# Side-chain swaps in a minibinder against Hcp

The starting design is a helical minibinder of 77 residues, and modeling cannot say with confidence where it sits on its target, the secreted protein Hcp.

Starting design: GKRRRIRRRLRRQSQSTFDEAGKSDAELEAFLDRALALKPSDRRGIVRVAVEAGFESPDDISALFHPVMHALKELHQ

Hcp: MPTPAYMTIEGTQQGLLTKGALSEASVGNTWQRGHEDQILVQQISHAITVPGGVQTGQRMHKPVIITKTLDKSSPLINTALSNGESLKNCRIEFFRYSGRGGQELFYTIELKNALIIGVDLLLPHCQDLSTAHFTQLERVHFAYETITWRHEIAGASGYDEWSGDSQL

Here is the predicted structure of the unmutated complex.
């Protein structure tokens, strides 16, 4: 079973949108020490593709889409969508079992100058037994100008941006 | 010149999204005109132009958002 990821979102207007998102006041008994100012990310999808084959050198960045439960950040995320608030930094942290009895941060994705462009809320049918173990979920769609990838243990990194140099 | 080259690239980058949605070449050309008329700072305008072209899904809007943003930044240096 994959380990959940944790995300921090800093906006240019509201500041730290994820402040207290995993605190007890926000999520009750599912709060997590050490991650109080992050959101719990249950699913991430993202793709960069090269349509038309490798000969064009053109690449297409898809949105980063996360799935999360409702928490203290949820109203602020909707405000950011409504206002078109620029997000200075969105950091997504991935953990793995270290083999020494704990989890270690091993991979980080950061989005710079991001923008929330969509929020989809889903409450599964409360009387549907096939989804009885699900809670309220929302999907949040992020567009971005810069993306970086970093393997925190091996020390490798990469980046891409939309500043007119897409062919490089 | 430069504007024509940028427009051609944006058309190419947007083509599959329009084709998959069953939209005409005329609708694509209108989208390109509206998108390239935006200022680079008008990021909400990019979303608005995609919605005006008939796209409602965040996935489709996002697919158009990044190419338009890149084209505008290049057009305005």
């Amino acid at each position: 079973m994959p380990t959940p990821a944790y995300m921090t979102i800093e906006g240019t207007q509201q500041g730290l949108l994820t402040k207290g998102a995993l605190s007890e006041a926000s999520v009750g008994n599912t709060w997590q020490r050490g991650h109080e100012d992050q959101i719990l990310v249950q699913q991430i999808s993202h793709a960069i593709t090269v349509p038309g084959g490798v000969q064009t050198g053109q690449r297409m960045h898809k949105p980063v889409i996360i799935t999360k439960t409702l928490d203290k950040s949820s109203p602020l995320i909707n405000t950011a969508l409504s206002n078109g608030e620029s997000l200075k930094n969105c950091r997504i942290e991935f953990f793995r079992y270290s083999g020494r009895g704990g989890q270690e941060l091993f991979y980080t994705i950061e989005l710079k100058n991001a923008l929330i462009i969509g929020v989809d809320l889903l409450l599964p049918h409360c009387q549907d037994l096939s989804t009885a173990h699900f809670t309220q979920l929302e999907r949040v769609h992020f567009a971005y100008e810069t993306i970086t990838w970093r393997h925190e243990i091996a020390g490798a990194s990469g980046y891409d941006e939309w500043s007119g140099d897409s062919q490089l | 010149g430069k504007r024509r080259r940028i427009r051609r690239r944006l058309r190419r980058q947007s083509q599959s999204t329009f084709d998959e949605a069953g939209k005409s070449d005329a609708e694509l050309e209108a989208f390109l005109d509206r998108a390239l008329a935006l200022k680079p700072s008008d990021r909400r305008g990019i979303v608005r132009v995609a919605v005006e072209a008939g796209f409602e899904s965040p996935d489709d809007i996002s697919a158009l958002f990044h190419p338009v943003m890149h084209a505008l930044k290049e057009l305005h240096q």

All structures and outcomes here are computed rather than measured, so read every effect on binding as a prediction. Each design makes one swap in the binder and is compared with the template, the best design so far.

## R43L

Q: What happens when leucine replaces R43 in the binder's third helix?

A: R43L is predicted to leave the stability of the complex about the same. The leucine rests against Hcp's N113 and L115, but the starting design offers no reliable arginine contacts for comparison. The template keeps R43.

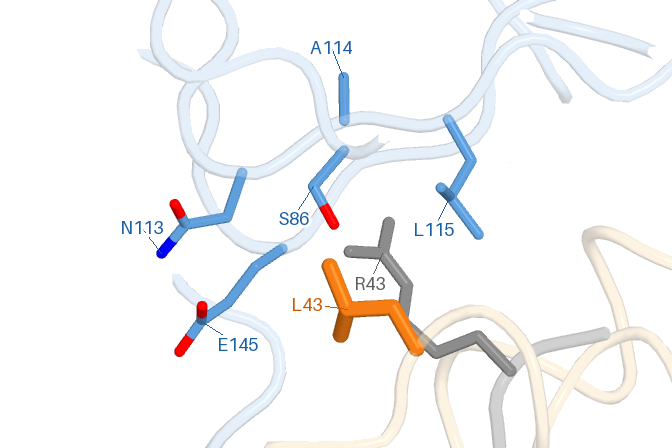
R43L, with the old side chain in gray, the new one in orange, and Hcp residues including S86, N113 and L115 in blue. Each close-up shows one of several predicted models, with close polar atoms joined by dashes; a bond that most other predictions lack is treated as absent in the text.

## H66R

Q: How does arginine fare in place of H66, in the binder's fourth helix?

A: H66R is predicted to destabilize the complex. Neither version has a dependable placement on Hcp, so contacts cannot explain the difference. The histidine stays.

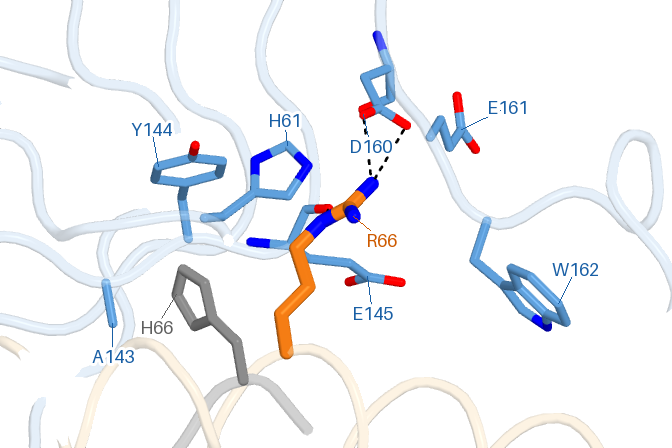
H66R, shown with Hcp's H61, Y144, E145 and W162.

## A63I

Q: Suppose the small A63, also in helix 4, grows into isoleucine. What follows?

A: A63I is predicted to stabilize the complex. The binder now takes a definite position, with I63 lying against Hcp's M60 and K62 and forming a backbone-to-backbone hydrogen bond with Hcp's H61. Alanine has the same backbone groups, so the likely advantage is the larger nonpolar side chain, whose packing may hold them in register. This design becomes the template.

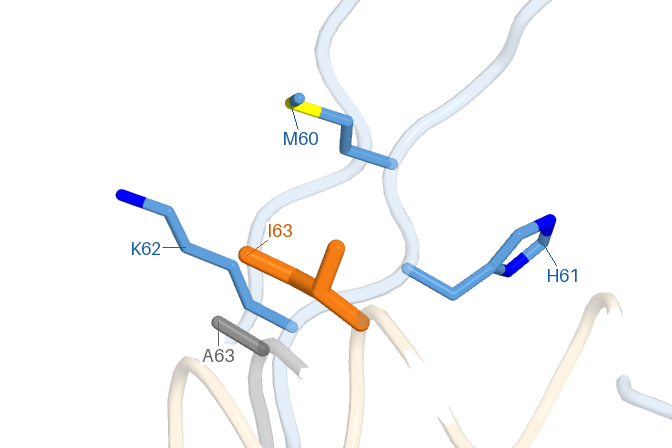
A63I beside Hcp's M60, H61 and K62.

## D59G

Q: What if D59, in helix 4, gives up its side chain and becomes glycine?

A: D59G is predicted to destabilize the complex greatly. The aspartate leans on Hcp's K62, whereas the glycine design has no trustworthy placement. Lost contact and a more flexible backbone could both contribute. The template is unchanged.

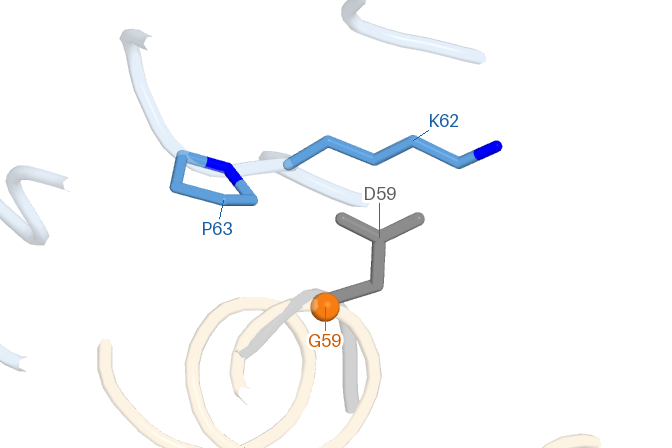
D59G, with the variant laid onto the earlier design's pose, near Hcp's K62 and P63.

## D59P

Q: And what does rigid proline do at the same position?

A: With D59P, the prediction is again a much less stable complex. The aspartate's contact with Hcp's K62 gives way to an uncertain pose. Since flexible and rigid replacements both fare badly, flexibility alone seems an insufficient explanation. D59 remains.

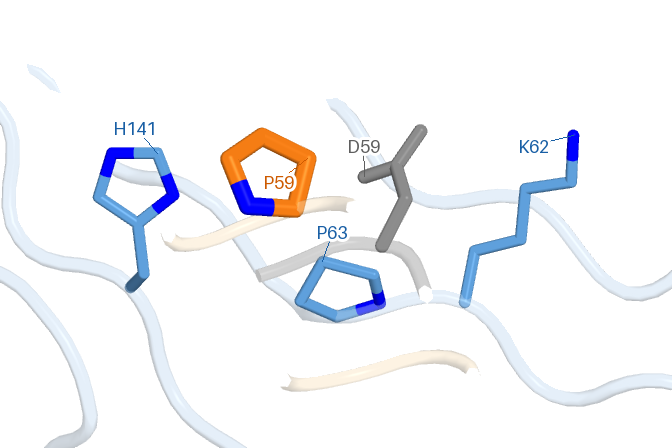
D59P, shown with Hcp's K62, P63 and H141.

## D59L

Q: How does leucine, similar in shape but nonpolar, compare with D59?

A: D59L, too, is predicted to destabilize the complex severely, and the binder again has no clear position. Leucine suits helices and offers ample packing surface, but like glycine and proline it lacks a negative charge. Attraction to Hcp's positive K62 may therefore be what matters, although the template shows only packing there, with no salt bridge. The aspartate is kept.

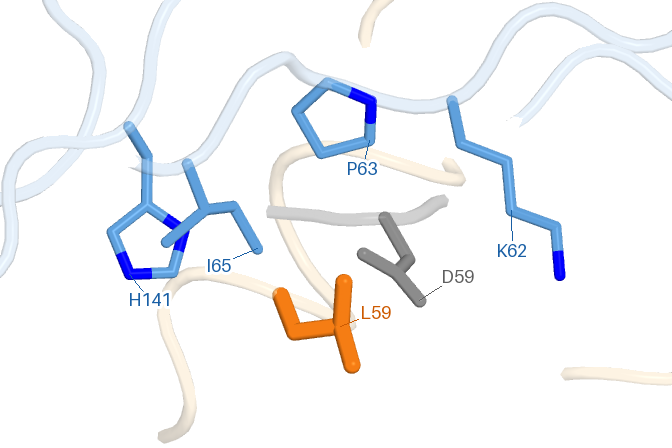
D59L, shown with Hcp's K62, P63, I65 and H141.

## V47R

Q: What comes of exchanging V47, in helix 3, for a long, charged arginine?

A: V47R is predicted to destabilize the complex. Valine only grazes Hcp's L115 and I117, while arginine hydrogen-bonds to the I117 backbone, and the binder shifts. New contacts appear, including a salt bridge from binder D59 to Hcp's R139. However, binder S62 loses its hold on Hcp's H61 and K62, and binder I63 leaves Hcp's M60. Those losses apparently outweigh the gains, and V47 stays.

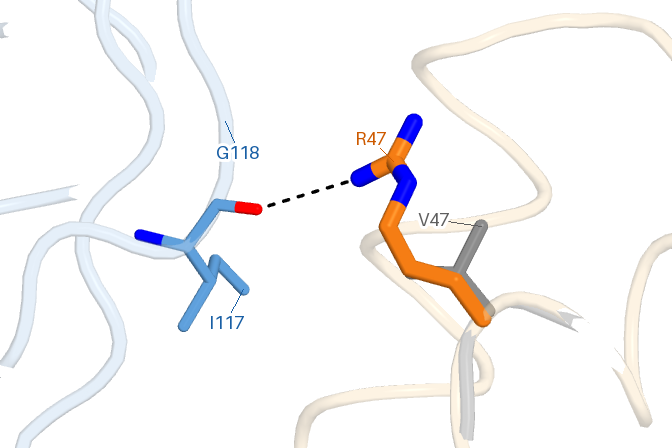
V47R, with the old binder laid onto the new pose, near Hcp's I117 and G118.

## P58T

Q: What is the effect of threonine in place of P58, in helix 4?

A: P58T is predicted to stabilize the complex greatly. Proline touches Hcp's H141; threonine keeps that contact, adds a hydrogen bond to it, and also reaches Hcp's I117. The benefit could come from the packing, the hydrogen bond, or relief from proline's backbone constraint, and this design cannot separate them. T58 joins I63 in the template.

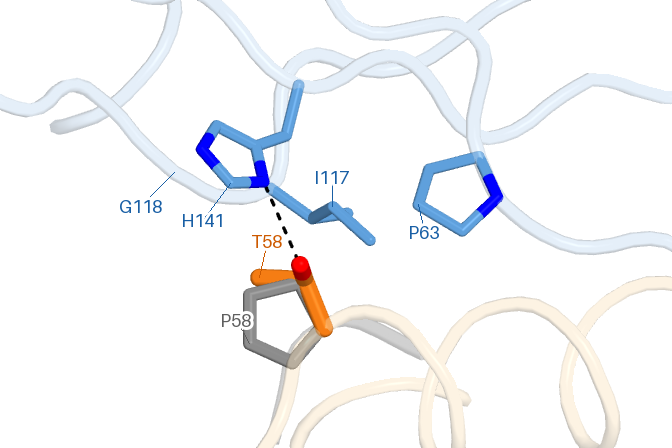
P58T beside Hcp's I117, G118 and H141.

## M69I

Q: Does it matter whether helix 4 carries methionine or isoleucine at position 69?

A: Yes, M69I is predicted to stabilize the complex. Both side chains sit against Hcp's E145, and binder H66 actually loses contact with Hcp's W162, so the contacts do not account for the gain. I69 is carried forward.

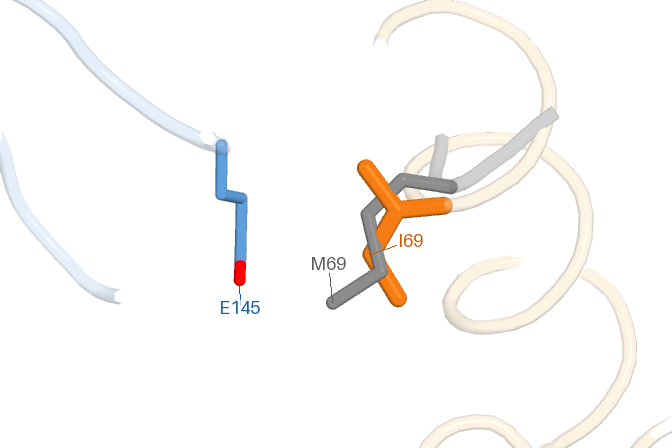
M69I next to Hcp's E145.

## R43L on the P58T/A63I/M69I template

Q: What does leucine at binder position 43 do in this setting?

A: Here R43L is predicted to stabilize the complex. Arginine hydrogen-bonds to Hcp's S86, touches its N113 and forms a salt bridge with its E145. Leucine gives up the polar bonds and nestles against Hcp's S86, N113 and L115, while binder H66 regains Hcp's W162. The same swap is neutral in the starting design, which suggests that this packing pays only once the rest of the binder is well seated. L43 enters the template.

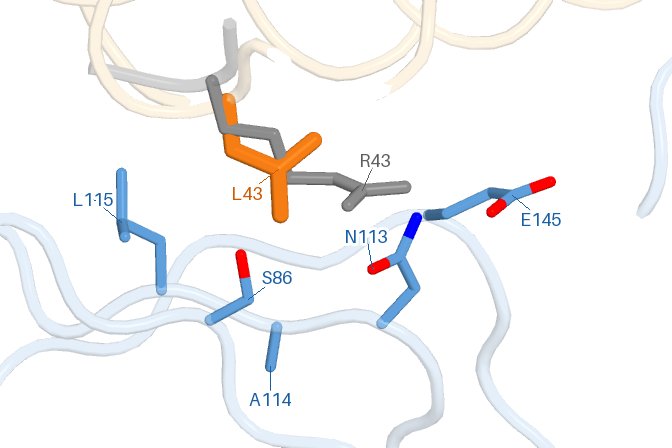
R43L among Hcp's S86, N113, L115 and E145.

## F65I

Q: What happens when the aromatic F65 of helix 4 becomes isoleucine?

A: A less stable complex is predicted for F65I. The ring spans Hcp's L115, A143 and Y144, whereas isoleucine just brushes A143. The binder moves, bringing its V47 against Hcp's L115 and I117 but drawing its L43 away from Hcp's S86 and N113. This patch seems to need the ring's reach as well as its nonpolar character. F65 is retained.

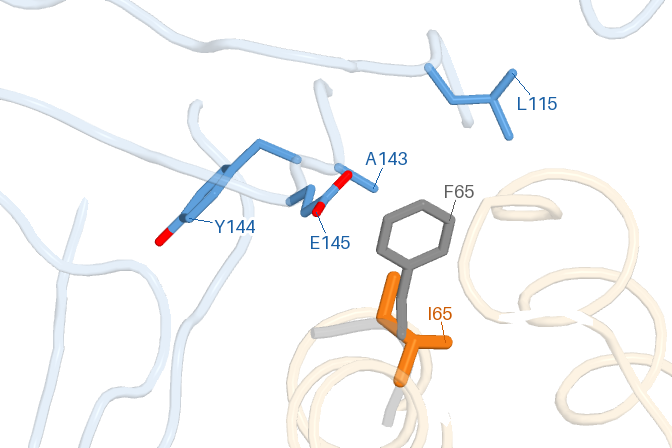
F65I, shown with Hcp's L115, A143 and Y144.

## T58L

Q: How does the design respond when binder T58 becomes leucine?

A: T58L is predicted to make little difference to stability. Leucine still meets Hcp's I117 and H141, though the hydrogen bond is gone and binder I61 slips off Hcp's I117. That bond therefore looks dispensable, and the advantage over proline more probably lies in packing or backbone freedom. The template keeps T58.

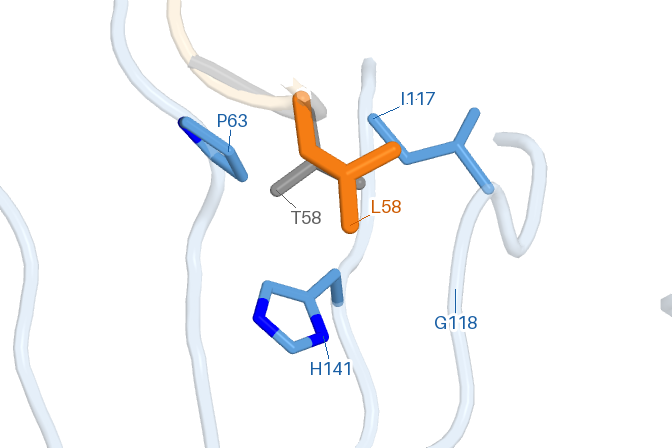
T58L beside Hcp's I117, G118 and H141.

## S16R

Q: Over in the binder's first helix, what does arginine do in place of S16?

A: Predicted stability is essentially unchanged by S16R. Serine scarcely reaches Hcp's M60, while arginine lies against both M60 and Hcp's P51. Meanwhile binder F65 loses contact with Hcp's L115, which may offset the added packing. The swap is not adopted.

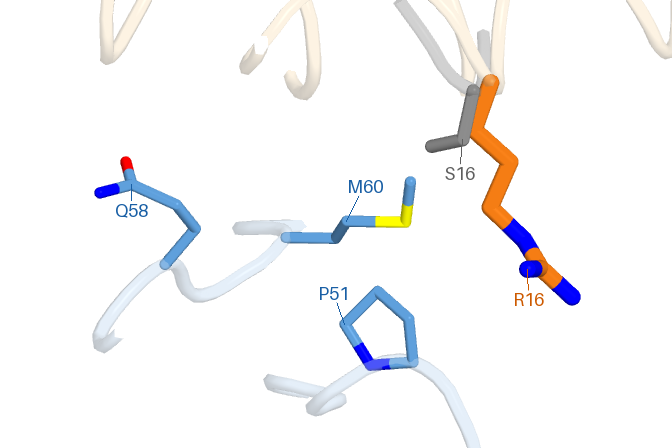
S16R near Hcp's P51, Q58 and M60.

## H66F

Q: What if binder H66 trades its ring for that of phenylalanine?

A: H66F is predicted to destabilize the complex sharply. Histidine fits among Hcp's H61, Y144, E145 and W162 and hydrogen-bonds to the E145 backbone. Phenylalanine keeps the aromatic neighbors and adds Hcp's A143, but cannot form that bond. The pose changes, and binder L43 and R44 lose contacts too. Arginine also fares worse here, albeit on the starting design, so the site probably favors a ring that is both compact and polar. H66 stays.

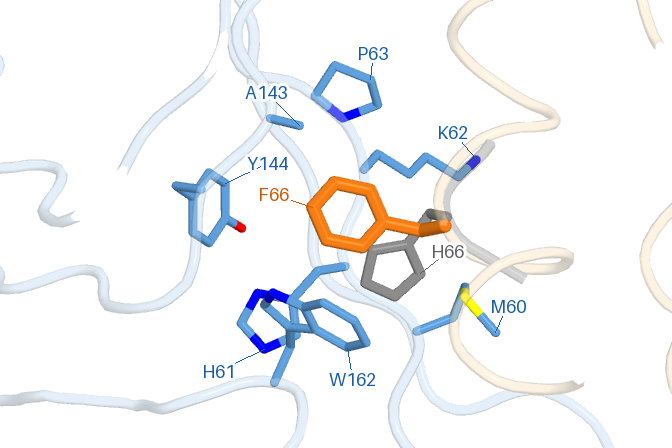
H66F, with the old binder laid onto the new pose, among Hcp's H61, A143, Y144 and W162.

## H70Q

Q: One turn along helix 4, how does glutamine compare with H70?

A: H70Q is predicted to destabilize the complex. Glutamine preserves the hydrogen bond to the backbone of Hcp's E145 but lacks histidine's packing against that residue and Hcp's W162. Binder R9 gains a salt bridge with Hcp's D165, yet binder Q13, L43 and F65 each lose contact with a neighbor on Hcp. The hydrogen bond alone appears insufficient without the ring, and the template keeps H70.

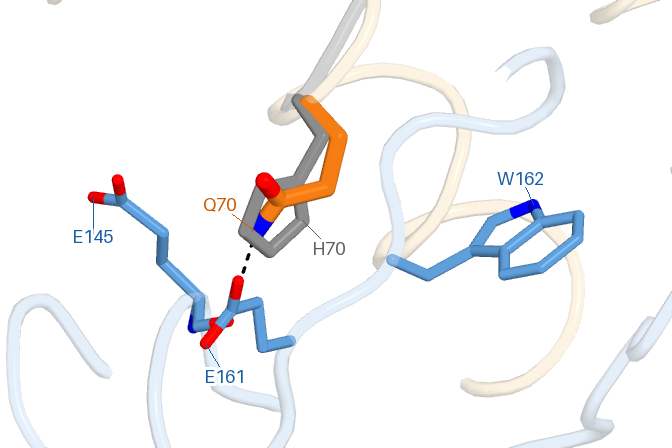
H70Q beside Hcp's E145, E161 and W162.

## R43L/P58T/A63I/M69I

The best design overall carries R43L/P58T/A63I/M69I. Together these swaps are predicted to stabilize the complex greatly relative to the start, and the interface is modeled with confidence.

Final design: GKRRRIRRRLRRQSQSTFDEAGKSDAELEAFLDRALALKPSDLRGIVRVAVEAGFESTDDISILFHPVIHALKELHQ

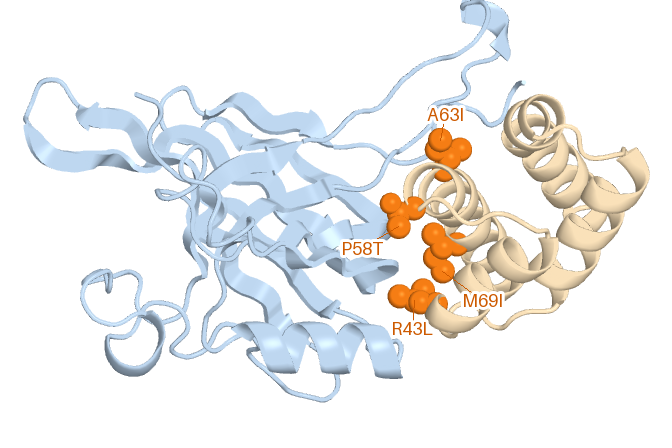
The whole final complex, with Hcp in pale blue, the binder in pale orange, and the R43L/P58T/A63I/M69I side chains as orange spheres.

## What Hcp wants from a binder

The predictions favor an interface carried mainly by the binder's fourth helix. At one end, position 58 does well with threonine or leucine against Hcp's I117 and H141. Aspartate at 59 and isoleucine at 63 suit the Hcp loop from M60 to K62.

Farther along that helix, the models prefer rings: phenylalanine at 65 over Hcp's L115, A143 and Y144, and histidines at 66 and 70, each combining packing against Hcp's W162 with a hydrogen bond to its E145 backbone. Isoleucine is favored over methionine at 69, for reasons the contacts leave open.

In helix 3, leucine at 43 is favored once the binder is seated. Binder R12, Q13, R44, I61, S62 and K73 also touch Hcp, but no swap tests their preferences.

The predictions argue against proline at 58, removing the acid at 59, shrinking the side chain at 65, replacing either histidine, and placing arginine at 47. A new hydrogen bond or salt bridge is best judged together with the contacts lost elsewhere as the binder adjusts.